Engineer: The nanobody covers a surface of strands and loops, rich in charged side chains, on the flagella basal body P-ring formation protein FlgA C-terminal domain-containing protein from Leptospira interrogans.

The target sequence is: MHIDWTIKDSKHEKVLSTFRIFSKGRDFIPEAVVRSVSKILASIPPSGSVLKVKDEDLIVNVGALDGLKKGSKIQIYNSSGKSGEATIEEIDYFLSRAVPDNGINGLKTISEGDRIFWKR

The starting binder is: QLQLVESGGGLVQPGGSLRLSCEASGFTFSRFKMGWYRQAPGKQRELVAYILRSGSTNYADSVKGRFTISRDNAKNTVYLQMNSLRPEDTAIYYCAKIQLLISGEEYYYWGKGTPVTVSS

Here is the predicted structure of the unmutated complex.
Amino acid sequence: MHIDWTIKDSKHEKVLSTFRIFSKGRDFIPEAVVRSVSKILASIPPSGSVLKVKDEDLIVNVGALDGLKKGSKIQIYNSSGKSGEATIEEIDYFLSRAVPDNGINGLKTISEGDRIFWKR
Amino acid sequence: QLQLVESGGGLVQPGGSLRLSCEASGFTFSRFKMGWYRQAPGKQRELVAYILRSGSTNYADSVKGRFTISRDNAKNTVYLQMNSLRPEDTAIYYCAKIQLLISGEEYYYWGKGTPVTVSS
Repeated sequence: MHIDWTIKDSKHEKVLSTFRIFSKGRDFIPEAVVRSVSKILASIPPSGSVLKVKDEDLIVNVGALDGLKKGSKIQIYNSSGKSGEATIEEIDYFLSRAVPDNGINGLKTISEGDRIFWKR
Repeated sequence: QLQLVESGGGLVQPGGSLRLSCEASGFTFSRFKMGWYRQAPGKQRELVAYILRSGSTNYADSVKGRFTISRDNAKNTVYLQMNSLRPEDTAIYYCAKIQLLISGEEYYYWGKGTPVTVSS
């Protein structure tokens, strides 16, 4: 028996993860549920928000404690989908300063409150 | 050691022109927003113009059309061309390196200033 999961960001046009859980035996439903919850939690990609857009830079509410480092790339999304990409240029524990990959033109589609995602 | 050295100030008659220069050292000039500010006696320091890393510019309303900020990254120099000078432009003019901190606040590094007097 199997359960198929699709994890989606409901505010953005983004499928975050898909996976299948297999289980058997008399307790397969409780086991499949527990394993599904664990897999769902592990499959949510790291994320944050754009706090400030200033001139040519972004301030984001994620930093070194989130696994980011100088040179890390982040993807930026709004309610209409992907709004940009940026590179971390300066990093603190909880905050970072990023520069849009397309310079000033990249800033035109990025707003405060936009969501950010990156690869582990 | 960070240094900002302004030059080109002096005494000029109304309607005249001056060109201010600010030579920067001790940091990667091309990575920072630069600006010109001024302070008249008994007044607070005020923005005249700034120039972004990209070369995009912004001016105070009182100087639009008369003043032009520019930069030469090869010479680590920012300029202020001041035309059609008025007695109200009399002030000490300061060069600034402007750094966006991760907090979202701007931090200013100031030069010593160059005096400009517009008088008959």

What holds them together?

Analyst: All structures and binding effects here are computed, with none tested experimentally. Numbering runs sequentially along each chain, without an antibody scheme. The binder's Lys33 in CDR1 and Leu52, Arg53 and Ser54 in CDR2 meet the target's acidic Asp55, Glu56 and Asp57. In CDR3, binder Leu100 and Ile102 rest against target Ile59 and Leu95, respectively.

Engineer: How would binding shift with L52F, S54I and I102T?

Analyst: It is predicted to weaken sharply against the reference, our best design so far. Binder Ser54 normally hydrogen-bonds to target Glu56, while binder Leu52 and Ile102 supply packing. Losing the serine hydroxyl may matter, but the mutant has no reliable pose and the edits cannot be separated.

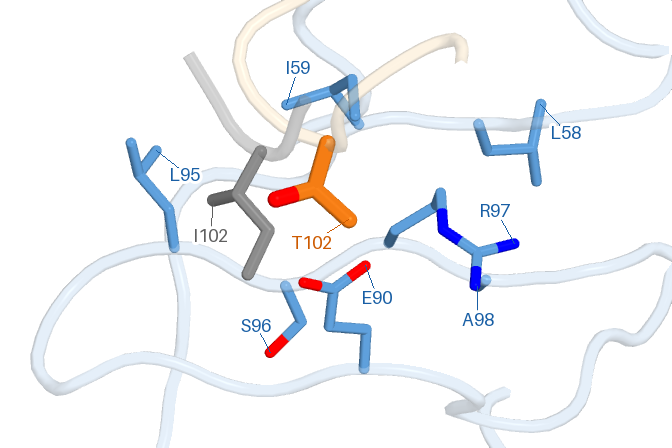
I102T overlaid on the earlier pose near target Glu90 and Leu95, with the old side chain gray, the new orange and target residues blue. In every panel, a dashed line is a polar contact in that particular model; the description keeps to bonds found in a majority of the models.

Engineer: Where does L100W stand?

Analyst: Behind the reference, by prediction. Binder Leu100 fits among target Lys54, Asp57 and Ile59. Tryptophan may be too bulky there, though its placement is uncertain.

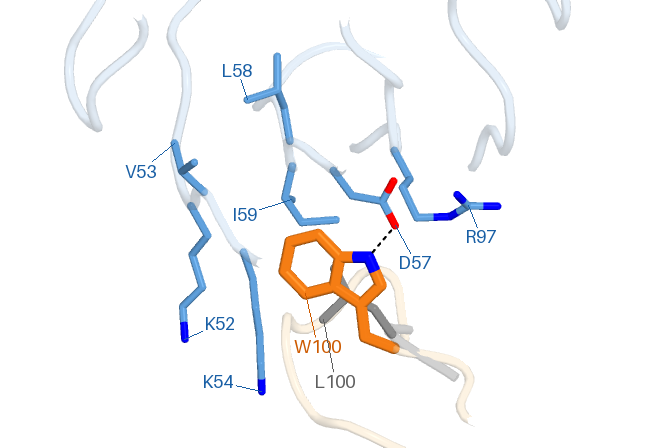
L100W near target Lys54, Asp57 and Ile59.

Engineer: Would E106D bind better or worse?

Analyst: Neither; predicted binding is about the same, so the reference stays. The shorter CDR3 side chain gains a salt bridge to target Lys54 but remains near negative target Asp55, which may limit the benefit.

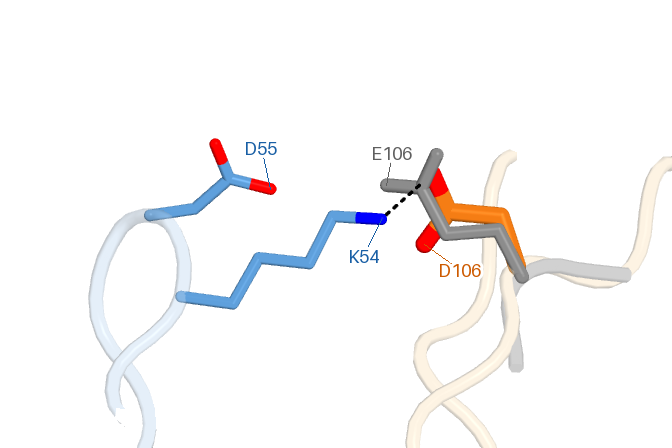
E106D beside target Lys54 and Asp55.

Engineer: Judge I102P: does binding drop?

Analyst: No, it is predicted to climb, and this becomes the reference. Proline keeps isoleucine's packing against target Glu90, Ile91, Asp92 and Leu95 and adds Ser96. Binder Leu100 gains a backbone hydrogen bond to target Arg97, while binder Gly104 loses one to target Lys52. The ring may hold CDR3 in a suitable shape.

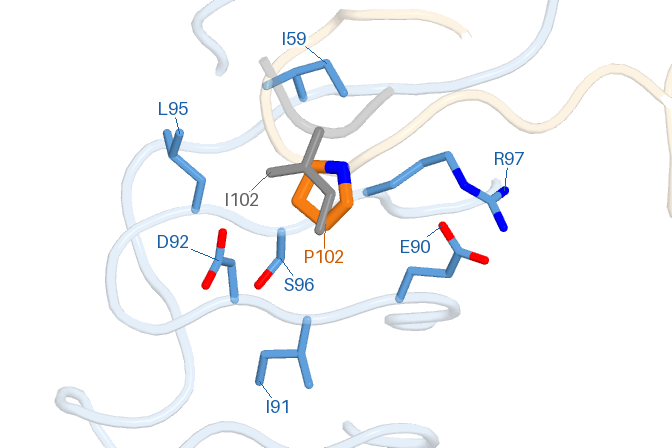
I102P among target Glu90, Leu95 and Ser96.

Engineer: Is E106V worth synthesizing for tighter binding?

Analyst: No, expected binding is far worse, with no dependable pose. In the reference, binder Glu106 lies against target Lys54. Since aspartate is tolerated, negative charge beside that lysine plausibly outweighs repulsion from target Asp55.

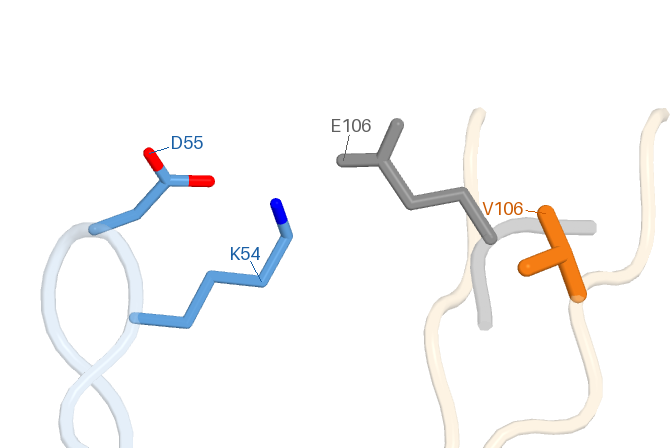
E106V overlaid on the earlier pose near target Lys54 and Asp55.

Engineer: Does Q99N hold on as well as before?

Analyst: No, its modelled hold is much weaker. Binder Gln99 in CDR3 touches and hydrogen-bonds to target Glu90. Asparagine makes no lasting contact, probably because it is one carbon shorter.

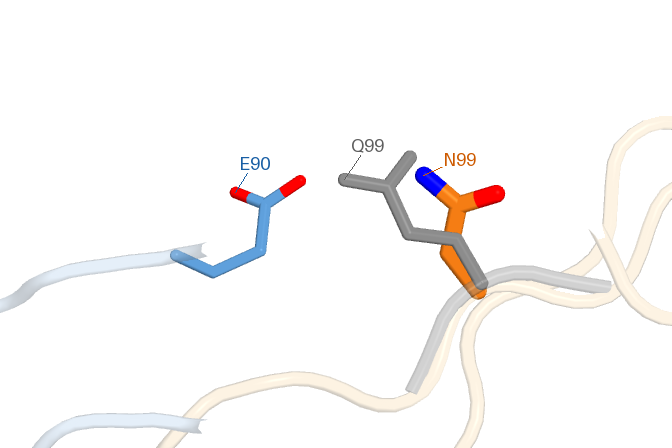
Q99N near target Glu90.

Engineer: How would binding shift with R31I?

Analyst: It is predicted to weaken greatly. Binder Arg31 in CDR1 sits near like-charged target Lys70, so replacing it might seem helpful. But isoleucine only grazes target Glu89, and binder Arg53 loses a backbone hydrogen bond to target Glu56. A positive side chain may suit Glu89 better.

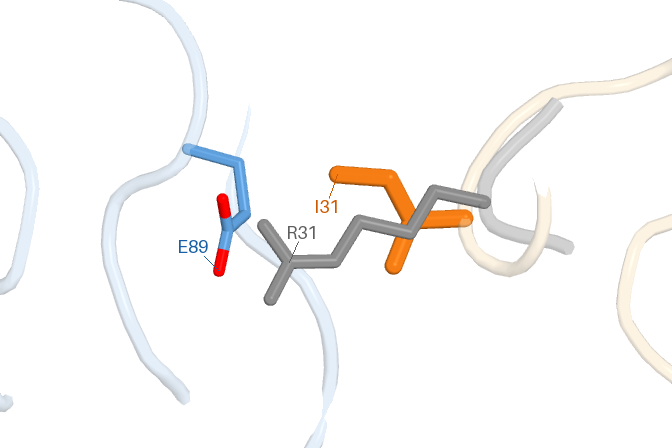
R31I near target Glu89.

Engineer: Where does the mutant with S54Q, L100E and E106D stand?

Analyst: Far behind the reference in the predictions, without a trustworthy pose. Glutamate replaces binder Leu100's hydrophobic packing with a charge near target Asp57, and glutamine may disrupt binder Ser54's bonds to target Glu56. Both are likelier causes than E106D, which is neutral alone.

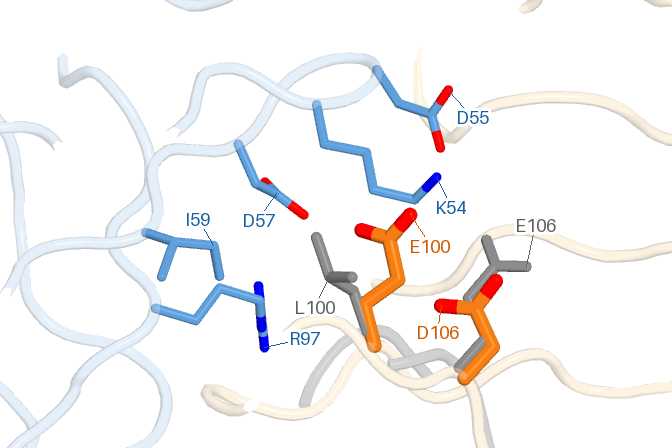
L100E and E106D overlaid on the earlier pose near target Lys54, Asp55 and Asp57.

Engineer: Would S54R, L101Y and G104T together bind better or worse?

Analyst: Much worse, by prediction. Binder Ser54 bonds to target Glu56, while binder Leu101 and Gly104 just brush target Ile59. Every replacement is larger, so crowding is possible, but no credible pose confirms it.

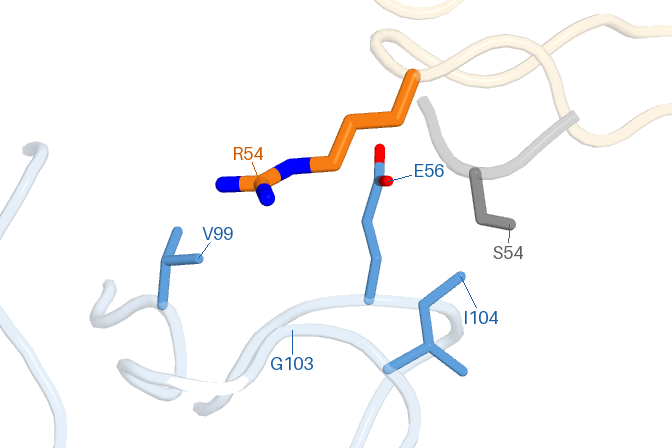
S54R near target Glu56, Val99 and Ile104.

Engineer: Judge K33R: does binding drop?

Analyst: Yes, computed binding drops steeply. Binder Lys33 forms a salt bridge with target Asp55. Arginine keeps the charge yet yields no reliable pose, suggesting that size and shape matter too.

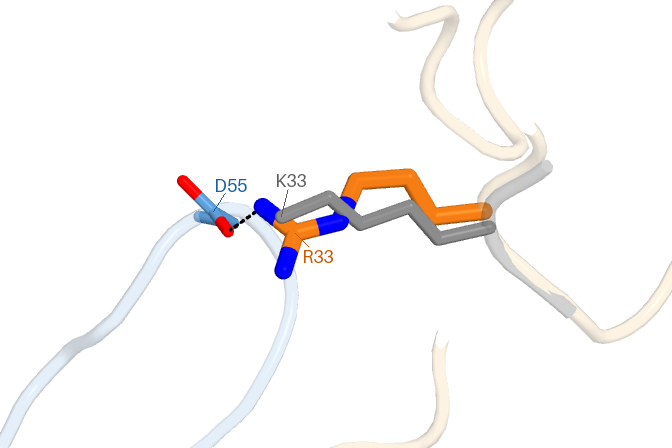
K33R beside target Asp55.

Engineer: Is the mutant with Y50H, S54V and E106W worth making?

Analyst: No, it is expected to bind far worse, and its placement is unresolved. Binder Tyr50 only skims target Asp55. The other edits remove the hydroxyl facing target Glu56 and the acid beside target Lys54; any of the three could contribute.

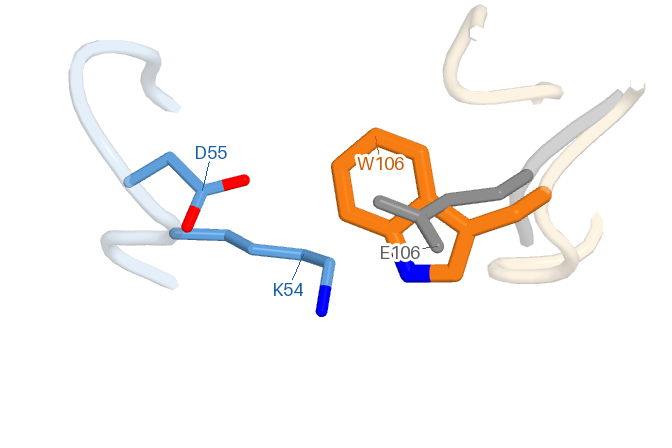
E106W overlaid on the earlier pose near target Lys54 and Asp55.

Engineer: With K33N, S54M and P102V, does the binder hold on as well?

Analyst: No, far less well in the predictions, with no settled pose. The edits alter residues that pair with target Asp55, bond to Glu56 and nestle against Leu95, so the loss cannot be assigned to one.

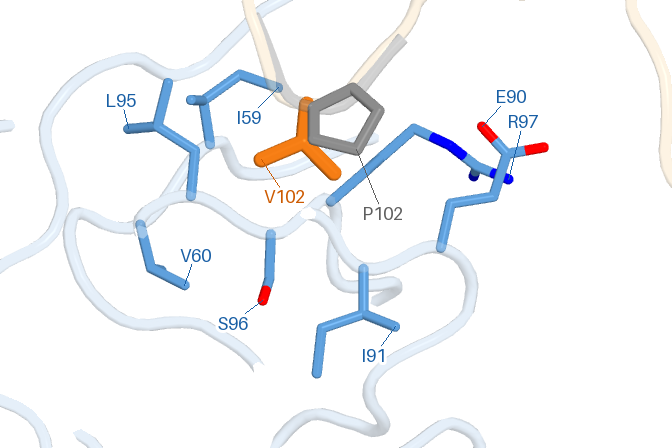
P102V overlaid on the earlier pose near target Glu90, Ile91 and Leu95.

Engineer: How would binding shift with Q99H?

Analyst: It is predicted to strengthen, and the edit joins I102P in the reference. Histidine keeps glutamine's packing and hydrogen bond with target Glu90, while binder Lys33 now lies near like-charged target Lys54. These contacts do not explain the gain, though a stiffer side chain might help.

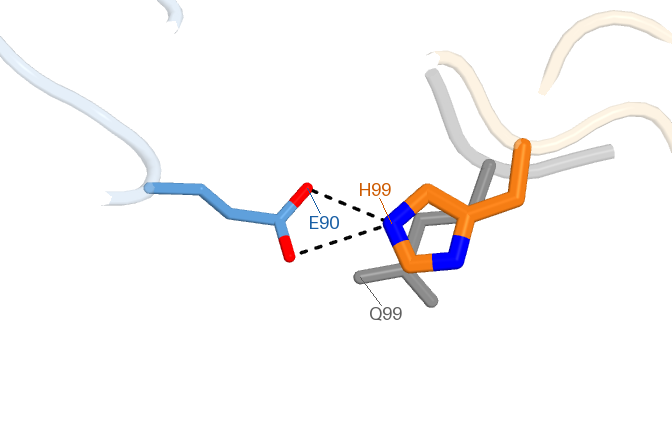
Q99H beside target Glu90.

Engineer: Where does G104A stand?

Analyst: Far behind the reference, as modelled. Both glycine and alanine make a backbone hydrogen bond to target Lys52 here, but binder Leu100 loses its packing against target Asp57 and its backbone bond to Arg97. Binder Arg31 gains contacts with target Glu89 and Arg97, and binder Arg53 with target Val99. The added methyl may shift the binder at CDR3's expense.

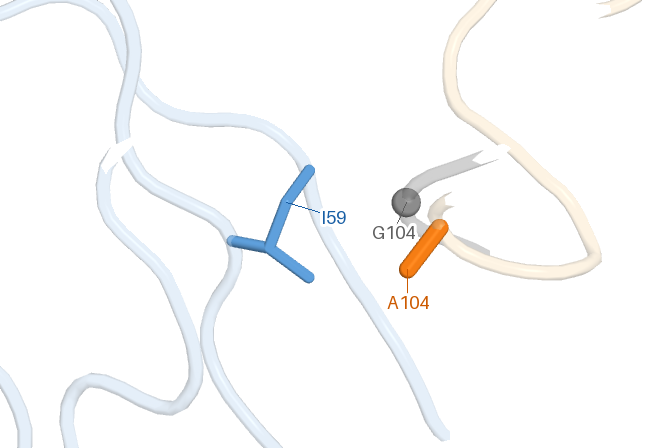
G104A near target Ile59.

Engineer: Would P102V alone bind better or worse?

Analyst: Worse than the reference, by prediction. Valine reaches target Arg97 but gives up proline's contacts with target Ile91 and Leu95. The ring apparently fits this hydrophobic spot better.

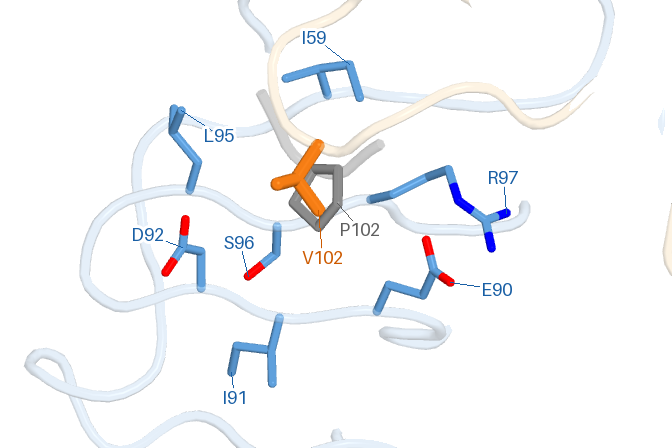
P102V among target Ile91, Leu95 and Arg97.

Engineer: Judge S56G, E106D and Y107R together: does binding drop?

Analyst: No, predicted binding climbs, and all three enter the reference. Binder Asp106 forms a salt bridge with target Lys54, where glutamate simply packs. Binder Gly56 loses serine's faint touch on target Ile104, and binder position 107 has no stable contact either way. Binder Arg53 gains packing against target Val99, and binder Gly104 a backbone bond to target Lys54. E106D alone is neutral in the starting design, so no single edit earns the credit.

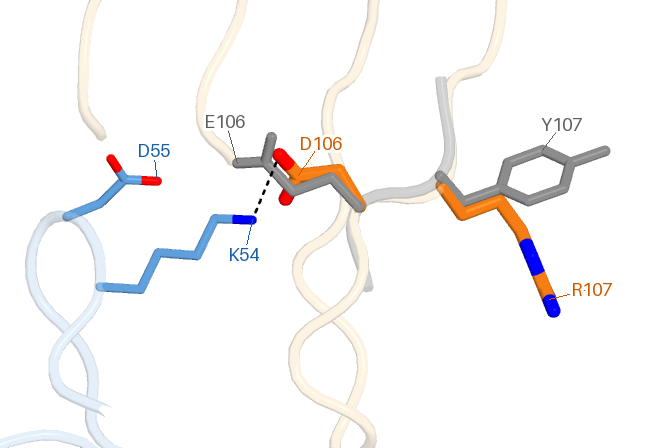
E106D and Y107R with target Lys54 and Asp55.

Engineer: Is L52K worth synthesizing?

Analyst: No, it is expected to bind worse. Binder Leu52 lies against target Asp55 and Glu56, whereas lysine keeps only Glu56. Binder Arg53 also loses its salt bridge to target Glu56 and its packing against Val99, perhaps because the neighboring positive charges compete.

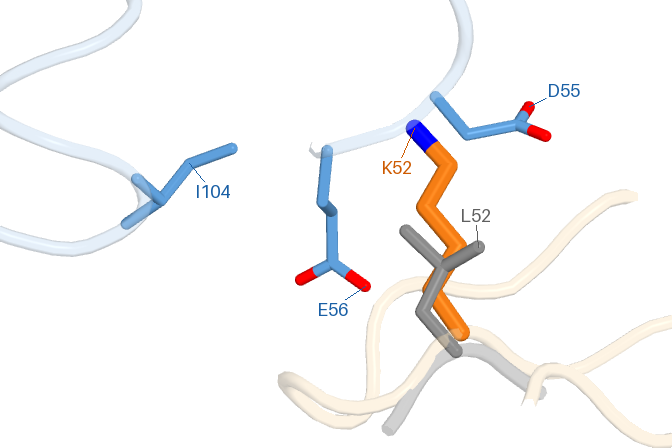
L52K near target Asp55 and Glu56.

Engineer: With Y50R, R53N and G104E, does it hold on as well?

Analyst: No, its computed hold is far weaker, with no convincing pose. The edits remove binder Arg53's charge beside target Glu56 and Asp57, enlarge a glycine bonded to target Lys54, and replace a tyrosine skimming target Asp55. Their separate effects are unclear here.

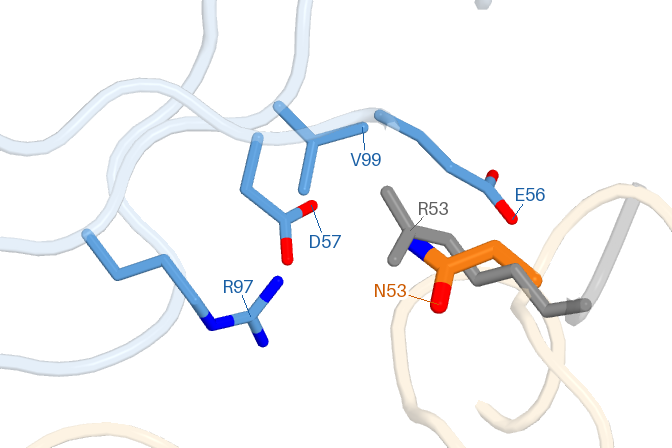
R53N near target Glu56, Asp57, Arg97 and Val99.

Engineer: How would binding shift with R53N alone?

Analyst: It is predicted to weaken sharply. Asparagine keeps a backbone hydrogen bond to target Glu56 but loses arginine's salt bridges to target Glu56 and Asp57 and its packing against Glu56 and Val99. Charge and reach both seem important.

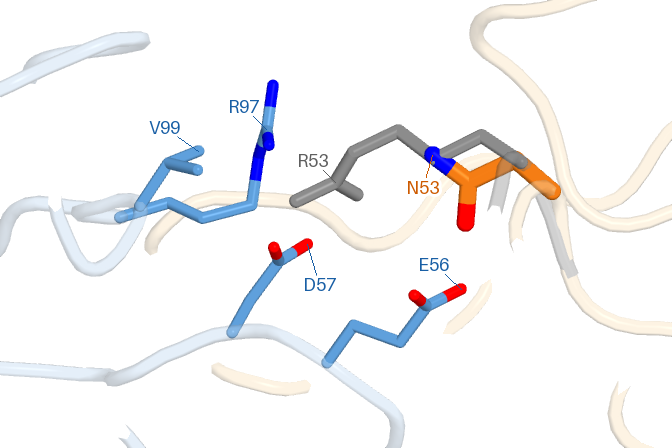
R53N alone near target Glu56, Asp57 and Val99.

Engineer: Which design comes out best overall?

Analyst: The one carrying S56G, Q99H, I102P, E106D and Y107R. It is predicted to bind far better than the start, with a confidently modelled interface.

Its sequence is: QLQLVESGGGLVQPGGSLRLSCEASGFTFSRFKMGWYRQAPGKQRELVAYILRSGGTNYADSVKGRFTISRDNAKNTVYLQMNSLRPEDTAIYYCAKIHLLPSGEDRYYWGKGTPVTVSS

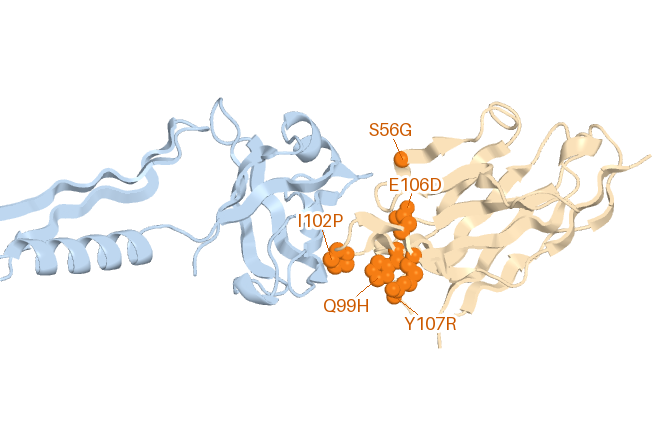
The final complex, with the target pale blue, the binder pale orange and changed side chains as orange spheres.

Engineer: What does this target want from a binder?

Analyst: Against the target's acidic Asp55 to Asp57 stretch, the predictions favor binder Lys33 and Arg53 for salt bridges and Leu52 for packing. Binder Ser54 adds hydrogen bonds, though it is never edited alone, and binder Arg31 pairs with target Glu89 in the final design.

In CDR3, they favor His99 reaching target Glu90, a medium-sized hydrophobic Leu100 against target Ile59, a rigid Pro102 against target Ile91 and Leu95, a tiny Gly104, and an acid at 106 beside target Lys54.

They disfavor shortening binder positions 53 or 99 to asparagine, enlarging 100 or 104, and making 31 or 106 hydrophobic. Positive charge alone is not enough near the acidic stretch: arginine at binder position 33 and lysine at 52 both lower predicted binding.